# Designing a minibinder for a Polaribacter LprI-domain protein

A surface that mixes oily side chains with charged and polar groups poses a chemical problem: a binder must cover the former without leaving the latter short of hydrogen-bond partners. Here a 94-residue minibinder meets such a surface on a lysozyme inhibitor LprI N-terminal domain-containing protein from Polaribacter. Every structure, and every gain, loss or tie in binding, is computed rather than measured.

Target sequence: MKKLLTLLALIVLSCCSKEVNEYDIILKKIDKSYQVKLDSGKFMLKTEREYSIRLDSLMQIVYSDLLTTKKAKKHLIEIEQNKWILQRKLKIENIRKHNNKLIEEIGFIPNDVKLLLYNEKSEATRKRVLELIHQF

Starting binder: MTREEYKRLRRREMREAVREGVPDPELRRAALRAVDNAVEGMFADDDRPLSDIPPEVARAAKDALAAAYRRRPGSSFGPSAINPFGILARRRPR

Structure prediction before any mutation:
Amino acid sequence: MKKLLTLLALIVLSCCSKEVNEYDIILKKIDKSYQVKLDSGKFMLKTEREYSIRLDSLMQIVYSDLLTTKKAKKHLIEIEQNKWILQRKLKIENIRKHNNKLIEEIGFIPNDVKLLLYNEKSEATRKRVLELIHQF
Amino acid sequence: MTREEYKRLRRREMREAVREGVPDPELRRAALRAVDNAVEGMFADDDRPLSDIPPEVARAAKDALAAAYRRRPGSSFGPSAINPFGILARRRPR
Repeated sequence: MKKLLTLLALIVLSCCSKEVNEYDIILKKIDKSYQVKLDSGKFMLKTEREYSIRLDSLMQIVYSDLLTTKKAKKHLIEIEQNKWILQRKLKIENIRKHNNKLIEEIGFIPNDVKLLLYNEKSEATRKRVLELIHQF
Repeated sequence: MTREEYKRLRRREMREAVREGVPDPELRRAALRAVDNAVEGMFADDDRPLSDIPPEVARAAKDALAAAYRRRPGSSFGPSAINPFGILARRRPR
């Protein structure tokens, strides 16, 4: 009895470790691609935008897989994710609002403001990817 | 305020932060040049290529800007002033 339960637990842990390792590999590839483009010193805005989009896509994948794996907690996971999405949106809006009056007066959004918004979104999203991974 | 006036304000604020926050004269001089280059990129109409900035210069400038922002979080420094070099500092010389 105990040996069978121990063996079953090892099989389950091994399966969960494979999925988590796969997400970590994907995240490292996203980070490496981003760093390579930063090292080229070209197209700052394109690089930041692409990084943000790729992290958001990974987050959606991890979230979808988490809902399938943790069916008993699905409703709670959905509530927490919806709350997090709103909190990210509000954070980005607050940063943008800080600059809105000047943007309207000068008729131009400086590139550092655009970079800041992408970077803040990417940092929040990357942190959330890791949080979701740890819920497996 | 016009675009050019705002650009001059941002350059002045960033340069002052570097003068206050980078005590080594040679490193400070290099960081001031890095600020000037960053400001040109901030106000360019296109996605301008980055200038090569040695990592130690970019780190010193970034740390100085962050320190200045902590002293005056609701003033002339916005969140964008704290990390214009964060992305640039990841570049390594070959």

Each step mutates the best design so far and is compared with it. All mutations are in the binder.

## Step 1: R3->F and M42->E

The variant carrying R3->F in helix 1 and M42->E in helix 2 is predicted to bind more weakly than the starting design. Neither has a reliable pose, so contacts cannot explain the difference. The starting design is kept.

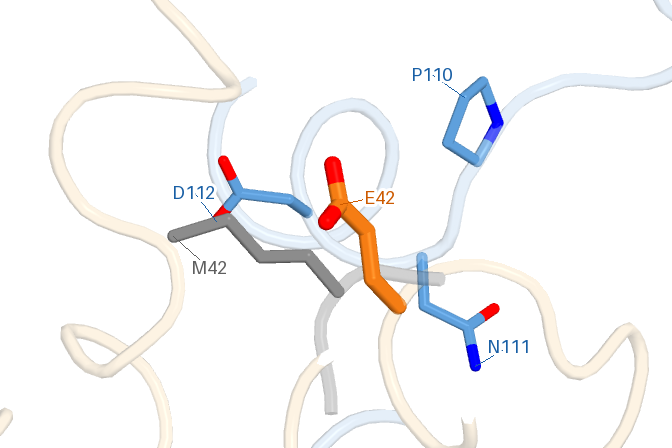
M42->E near target P110, N111 and D112, with the old side chain gray, the new one orange and target residues blue. In every panel, a dashed line is a polar contact in that particular model; the text goes by what most predictions agree on, which may be fewer bonds.

## Step 2: Y6->T and N83->L

With Y6->T and N83->L, predicted binding improves greatly, and a credible pose emerges. T6 in helix 1 rests against target I106, while L83 in helix 4 lies on target L115, L116 and N119. Leucine plausibly suits this oily patch better than a polar amide, although the mutations' effects cannot be separated. Both are carried forward.

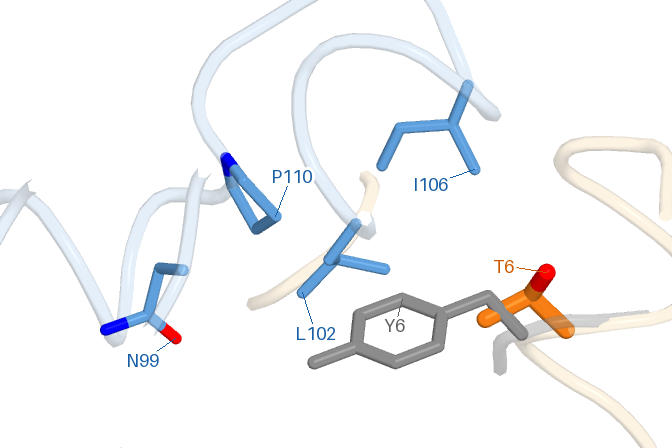
Y6->T with target N99, L102, I106 and P110.

## Step 3: M42->G

Following M42->G, the modelled complex shows severely impaired binding. Glycine keeps the backbone hydrogen bond to target N111 and adds one to D112, but loses methionine's packing against D112. Binder T6 and F43 also leave target I106 and F108, respectively. The missing side chain and glycine's flexibility may unsettle helix 2, and M42 stays.

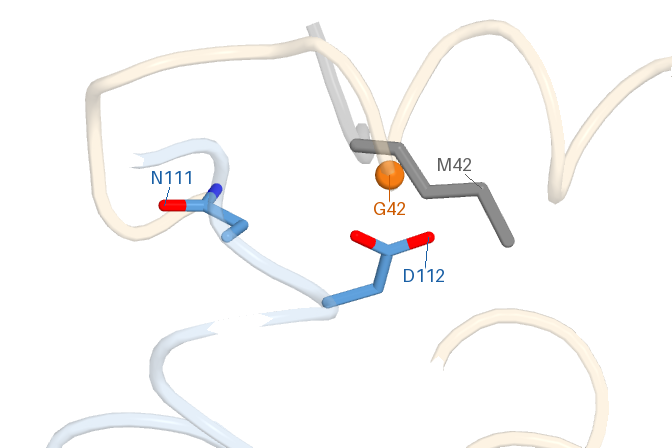
M42->G with target N111 and D112.

## Step 4: D47->K and A81->M

As a result of D47->K and A81->M, much predicted affinity is lost. Binder D47, in a loop, hydrogen-bonds to the backbone of target M44, L45 and K46, probably capping the helix that starts there. Lysine cannot accept such bonds and only grazes target F43. In helix 4, M81 touches target D112 but lacks alanine's backbone bond to it. Neither mutation is kept.

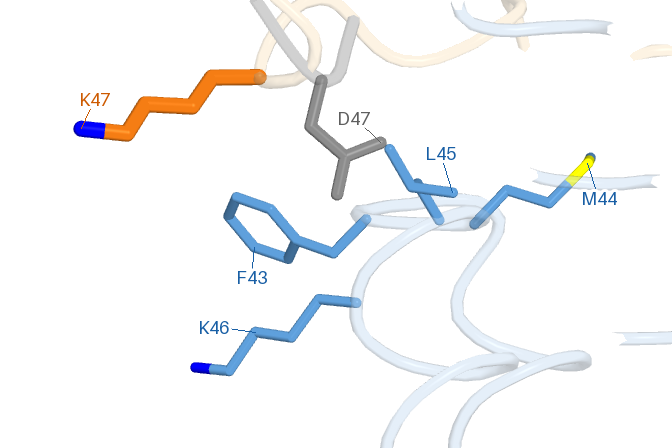
D47->K with target F43, M44, L45 and K46.

## Step 5: R10->F and D47->Y

The variant with R10->F and D47->Y is expected to bind far more weakly. Binder R10, in helix 1, forms a salt bridge with target D112, whereas phenylalanine merely brushes L102. Y47 lies against target M44, L45 and N111 without aspartate's hydrogen bonds. Aromatic contact seems a poor substitute for these polar pairings, and the pair is discarded.

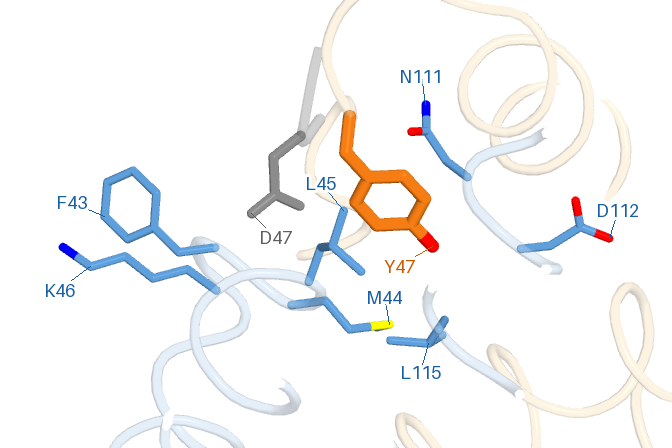
D47->Y with target residues including M44, L45, K46 and N111.

## Step 6: R3->E and D47->H

With R3->E and D47->H, computed binding deteriorates sharply. The long arginine side chain lies across target I106 and F108, while glutamate finds no stable contact. H47 skims target F43 and N111, again without aspartate's hydrogen bonds. A new salt bridge from binder R92 to target D39 does not compensate, and both mutations are dropped.

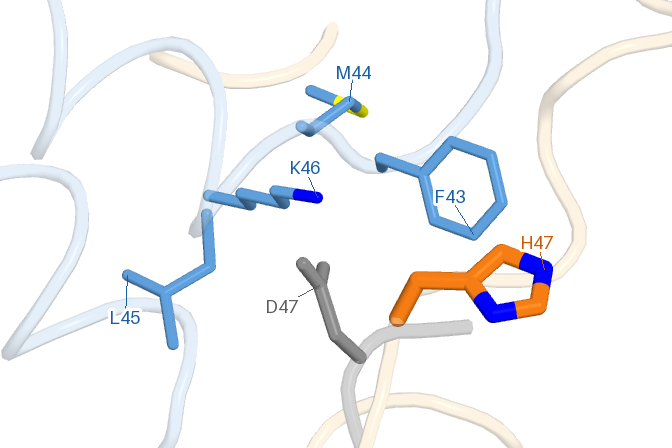
D47->H with target F43, M44, L45 and K46.

## Step 7: P84->F and R91->Q

Following P84->F and R91->Q, the complex shows improved predicted binding. In helix 4, F84 keeps proline's contacts with target M44 and L115 and also reaches D112, plausibly covering this surface more fully. In the terminal loop, Q91 touches target L38 and bonds to its backbone, where arginine bonded to that of D39. Binder R92 gains a salt bridge with target D39. Either mutation may be responsible, and both are carried forward.

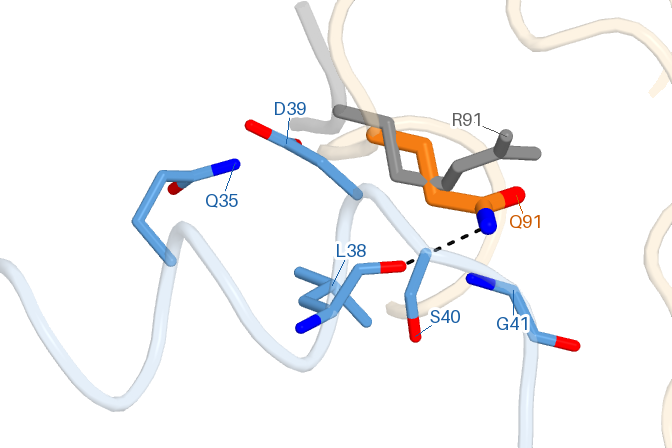
R91->Q with target Q35, L38, D39, S40 and G41.

## Step 8: S80->P

As a result of S80->P, predicted affinity is essentially neither gained nor lost. Proline, in helix 4, retains serine's contacts with target D112, V113 and L116 but gives up the hydrogen bond to D112. That bond appears dispensable, or perhaps proline's rigidity offsets its loss. S80 stays.

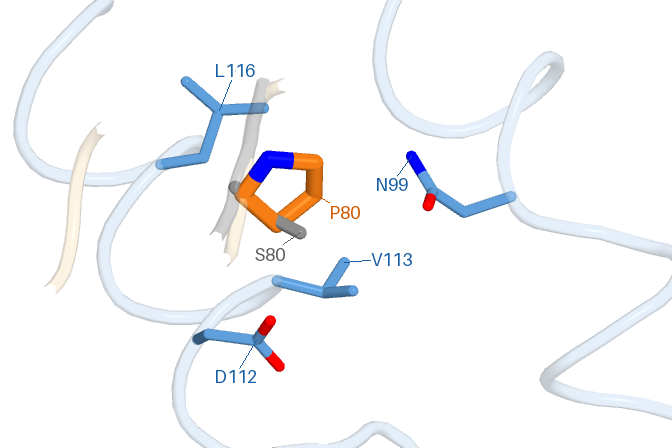
S80->P with target N99, D112, V113 and L116.

## Step 9: S80->P and R92->P

The variant combining S80->P with R92->P is predicted to bind more weakly. Since S80->P alone is neutral, the cost probably comes from position 92. Arginine there lies along target Q35 and D39 and holds D39 through a salt bridge and a backbone hydrogen bond. Proline, lacking both charge and a backbone NH, hardly reaches either residue. The pair is set aside.

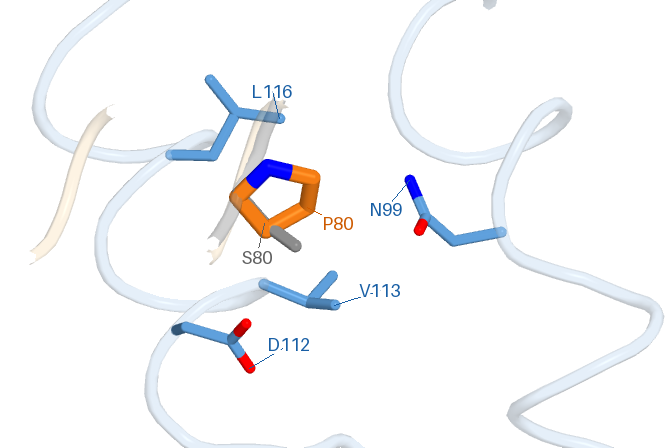
S80->P with target N99, D112, V113 and L116.

## Step 10: S80->Y and Q91->F

With S80->Y and Q91->F, modelled binding falls steeply. Y80 extends to target N99 but loses the hydrogen bond to D112, and binder A81 loses its own. F91 abandons target L38 for Q35, while binder I87 leaves target E48 and L115. The bulky rings may displace helix 4, and neither is kept.

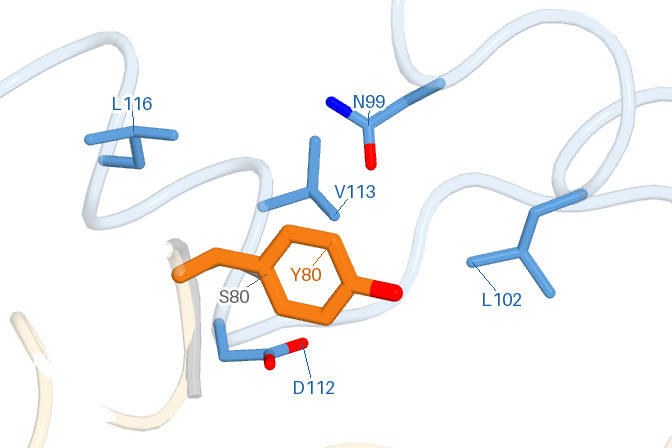
S80->Y with target N99, L102, D112, V113 and L116.

## Step 11: D47->F and A81->R

Following D47->F and A81->R, the computed complex shows impaired binding. F47 touches target M44 and L45, but its ring cannot hydrogen-bond to their backbone. R81 forms no salt bridge with target D112 and loses alanine's backbone bond, so complementary charge alone seems insufficient. D47 and A81 remain.

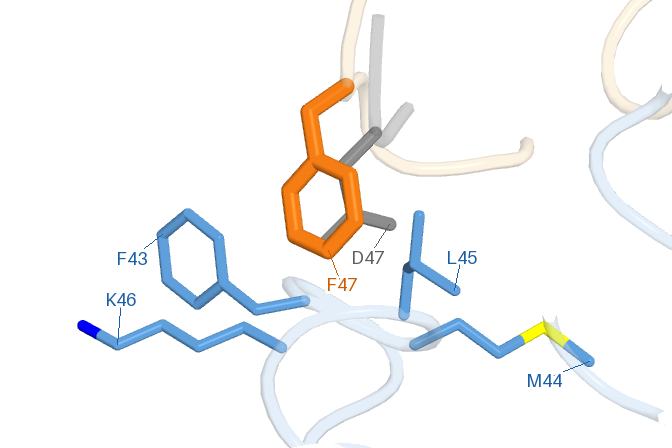
D47->F with target F43, M44, L45 and K46.

## Step 12: A81->T and R92->Y

As a result of A81->T and R92->Y, predicted affinity is lost. T81 preserves the backbone bond to target D112 and adds one from its hydroxyl. Y92 keeps arginine's packing and backbone bond but cannot form the salt bridge with target D39. That loss is a plausible cause, though it is not isolated. Both mutations are dropped.

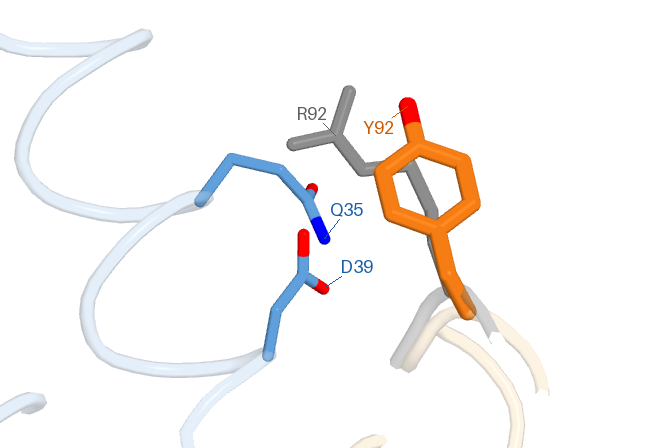
R92->Y with target Q35 and D39.

## Step 13: D46->G and Q91->D

The variant with D46->G and Q91->D is expected to bind less tightly. G46, in a loop, retains the backbone bond to target N111. D91 loses steady contact with the target, perhaps repelled by its D39, and the backbone bonds of binder R90 and R92 disappear. The best design so far is unchanged.

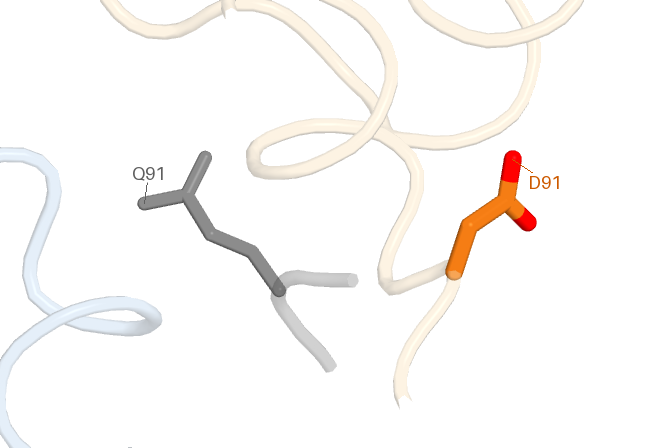
Q91->D, with the old binder laid onto the new pose and no target residue near enough to draw.

## Step 14: Q91->H

With Q91->H, predicted binding deteriorates. Histidine bonds to the backbone of target L38 and D39, but its packing shifts from L38 to D39, and binder R92 no longer lies against D39. The ring may intrude on its neighbour, offsetting the added hydrogen bonding. Q91 stays.

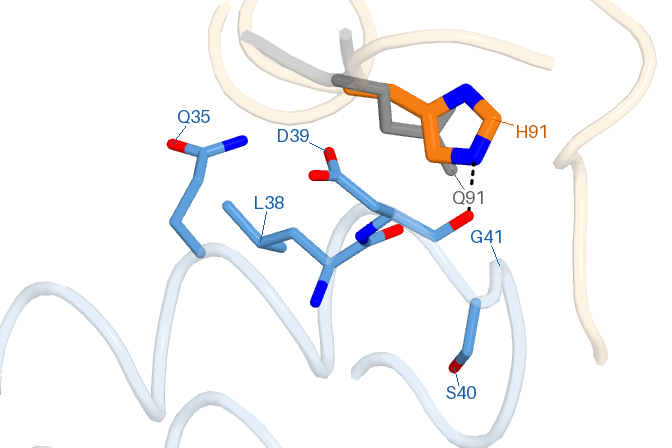
Q91->H with target Q35, L38, D39, S40 and G41.

## Step 15: R90->Y

Following R90->Y in helix 4, the modelled complex shows impaired binding. Tyrosine keeps the backbone bond to target Q35 and adds packing on Q35 and L38, so the contacts do not explain the decline. R90 is retained.

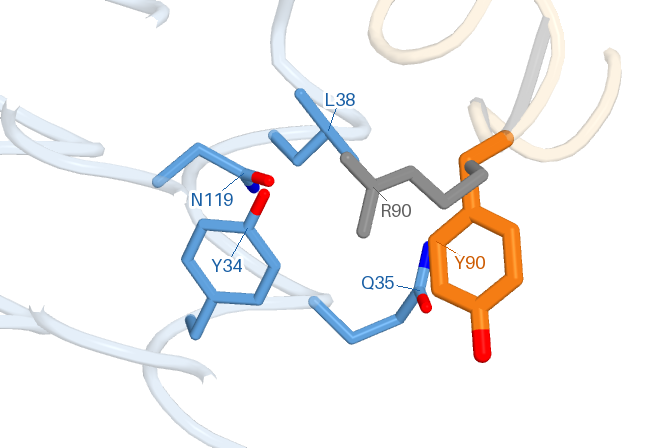
R90->Y with target Y34, Q35, L38 and N119.

## Step 16: P49->L and L88->F

As a result of P49->L and L88->F, computed affinity drops. The loop proline only grazes target G41, K42 and F43, whereas leucine bonds to the M44 backbone and touches M44, N111 and L115. F88, in helix 4, meets target M44 as L88 does. However, binder F84, I87 and R90 all lose contacts, suggesting that the rearranged loop competes with helix 4. Neither mutation is kept.

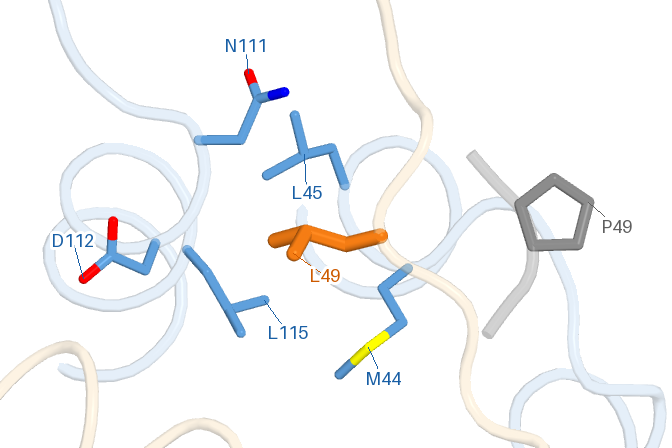
P49->L with target M44, L45, N111, D112 and L115, the old binder laid onto the new pose.

## Step 17: L83->V

The L83->V variant and the best design so far are predicted to bind about equally. Valine preserves the contacts with target L116 and N119, and binder R90 newly reaches target L38 and N119. A smaller aliphatic side chain seems sufficient here, but without a clear gain L83 stays.

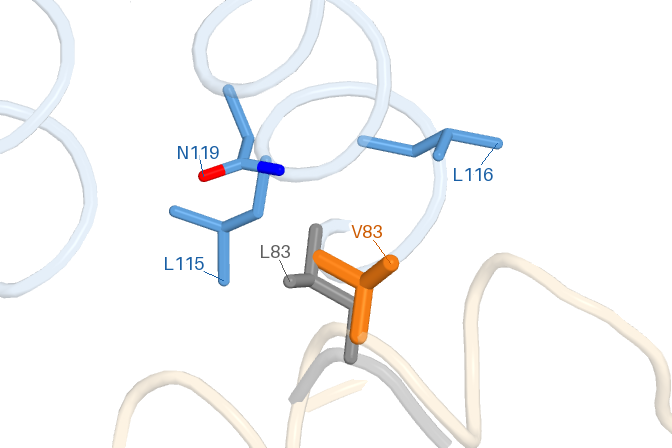
L83->V with target L115, L116 and N119.

## Step 18: I87->L

With I87->L in helix 4, predicted binding improves. Leucine keeps the contacts with target M44 and E48 but not L115. Binder R90 takes up target L38 as Q91 releases it, and binder P49 settles against target K42. These exchanges do not clearly explain the gain, though leucine's greater helix propensity may contribute. The mutation is kept.

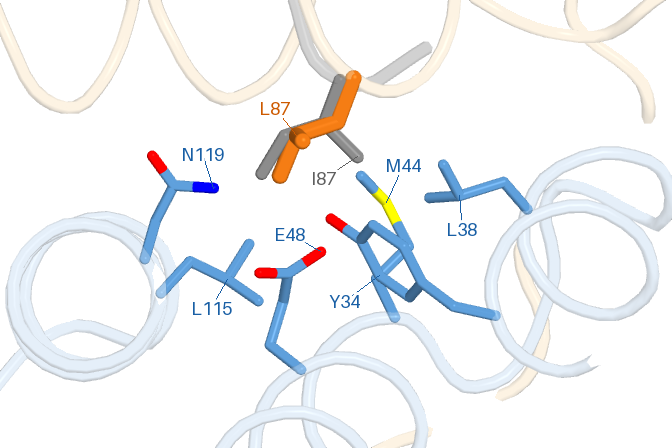
I87->L with target Y34, L38, M44, E48, L115 and N119.

## The resulting design

The best design overall carries Y6->T, N83->L, P84->F, I87->L and R91->Q. It has a confidently modelled interface and is predicted to bind far better than the start.

Final binder: MTREETKRLRRREMREAVREGVPDPELRRAALRAVDNAVEGMFADDDRPLSDIPPEVARAAKDALAAAYRRRPGSSFGPSAILFFGLLARQRPR

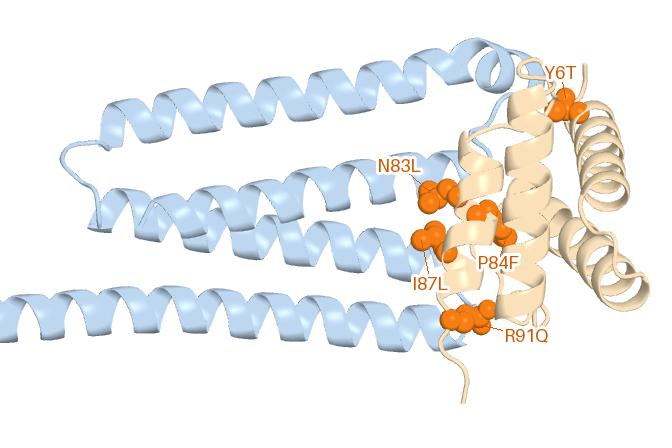
The whole final complex, with the target pale blue, the binder pale orange and side chains that differ from the start as orange spheres.

## What this target wants from a binder

The predictions favor a hydrophobic face on binder helix 4 over target M44, L115 and L116: leucine or valine at 83, phenylalanine at 84, and leucine at 87 and 88. Binder R3, T6 and F43 cover a second patch at target I106 and F108, while M42 supports the backbone pairing with target N111.

Around these patches, the predictions favor specific polar partners: binder D47 for the backbone of target M44 to K46, R10 for target D112, and R92 for target D39. Compact residues appear to suit binder positions 80 and 81, and glutamine fares best at 91. Several of these preferences rest on paired mutations and are therefore tentative.

The modelled outcomes argue against glycine at binder position 42, tyrosine at 90, histidine at 91, and trading the charged anchors for bulkier packing. Added contacts alone are a poor guide, especially when neighbouring residues lose theirs.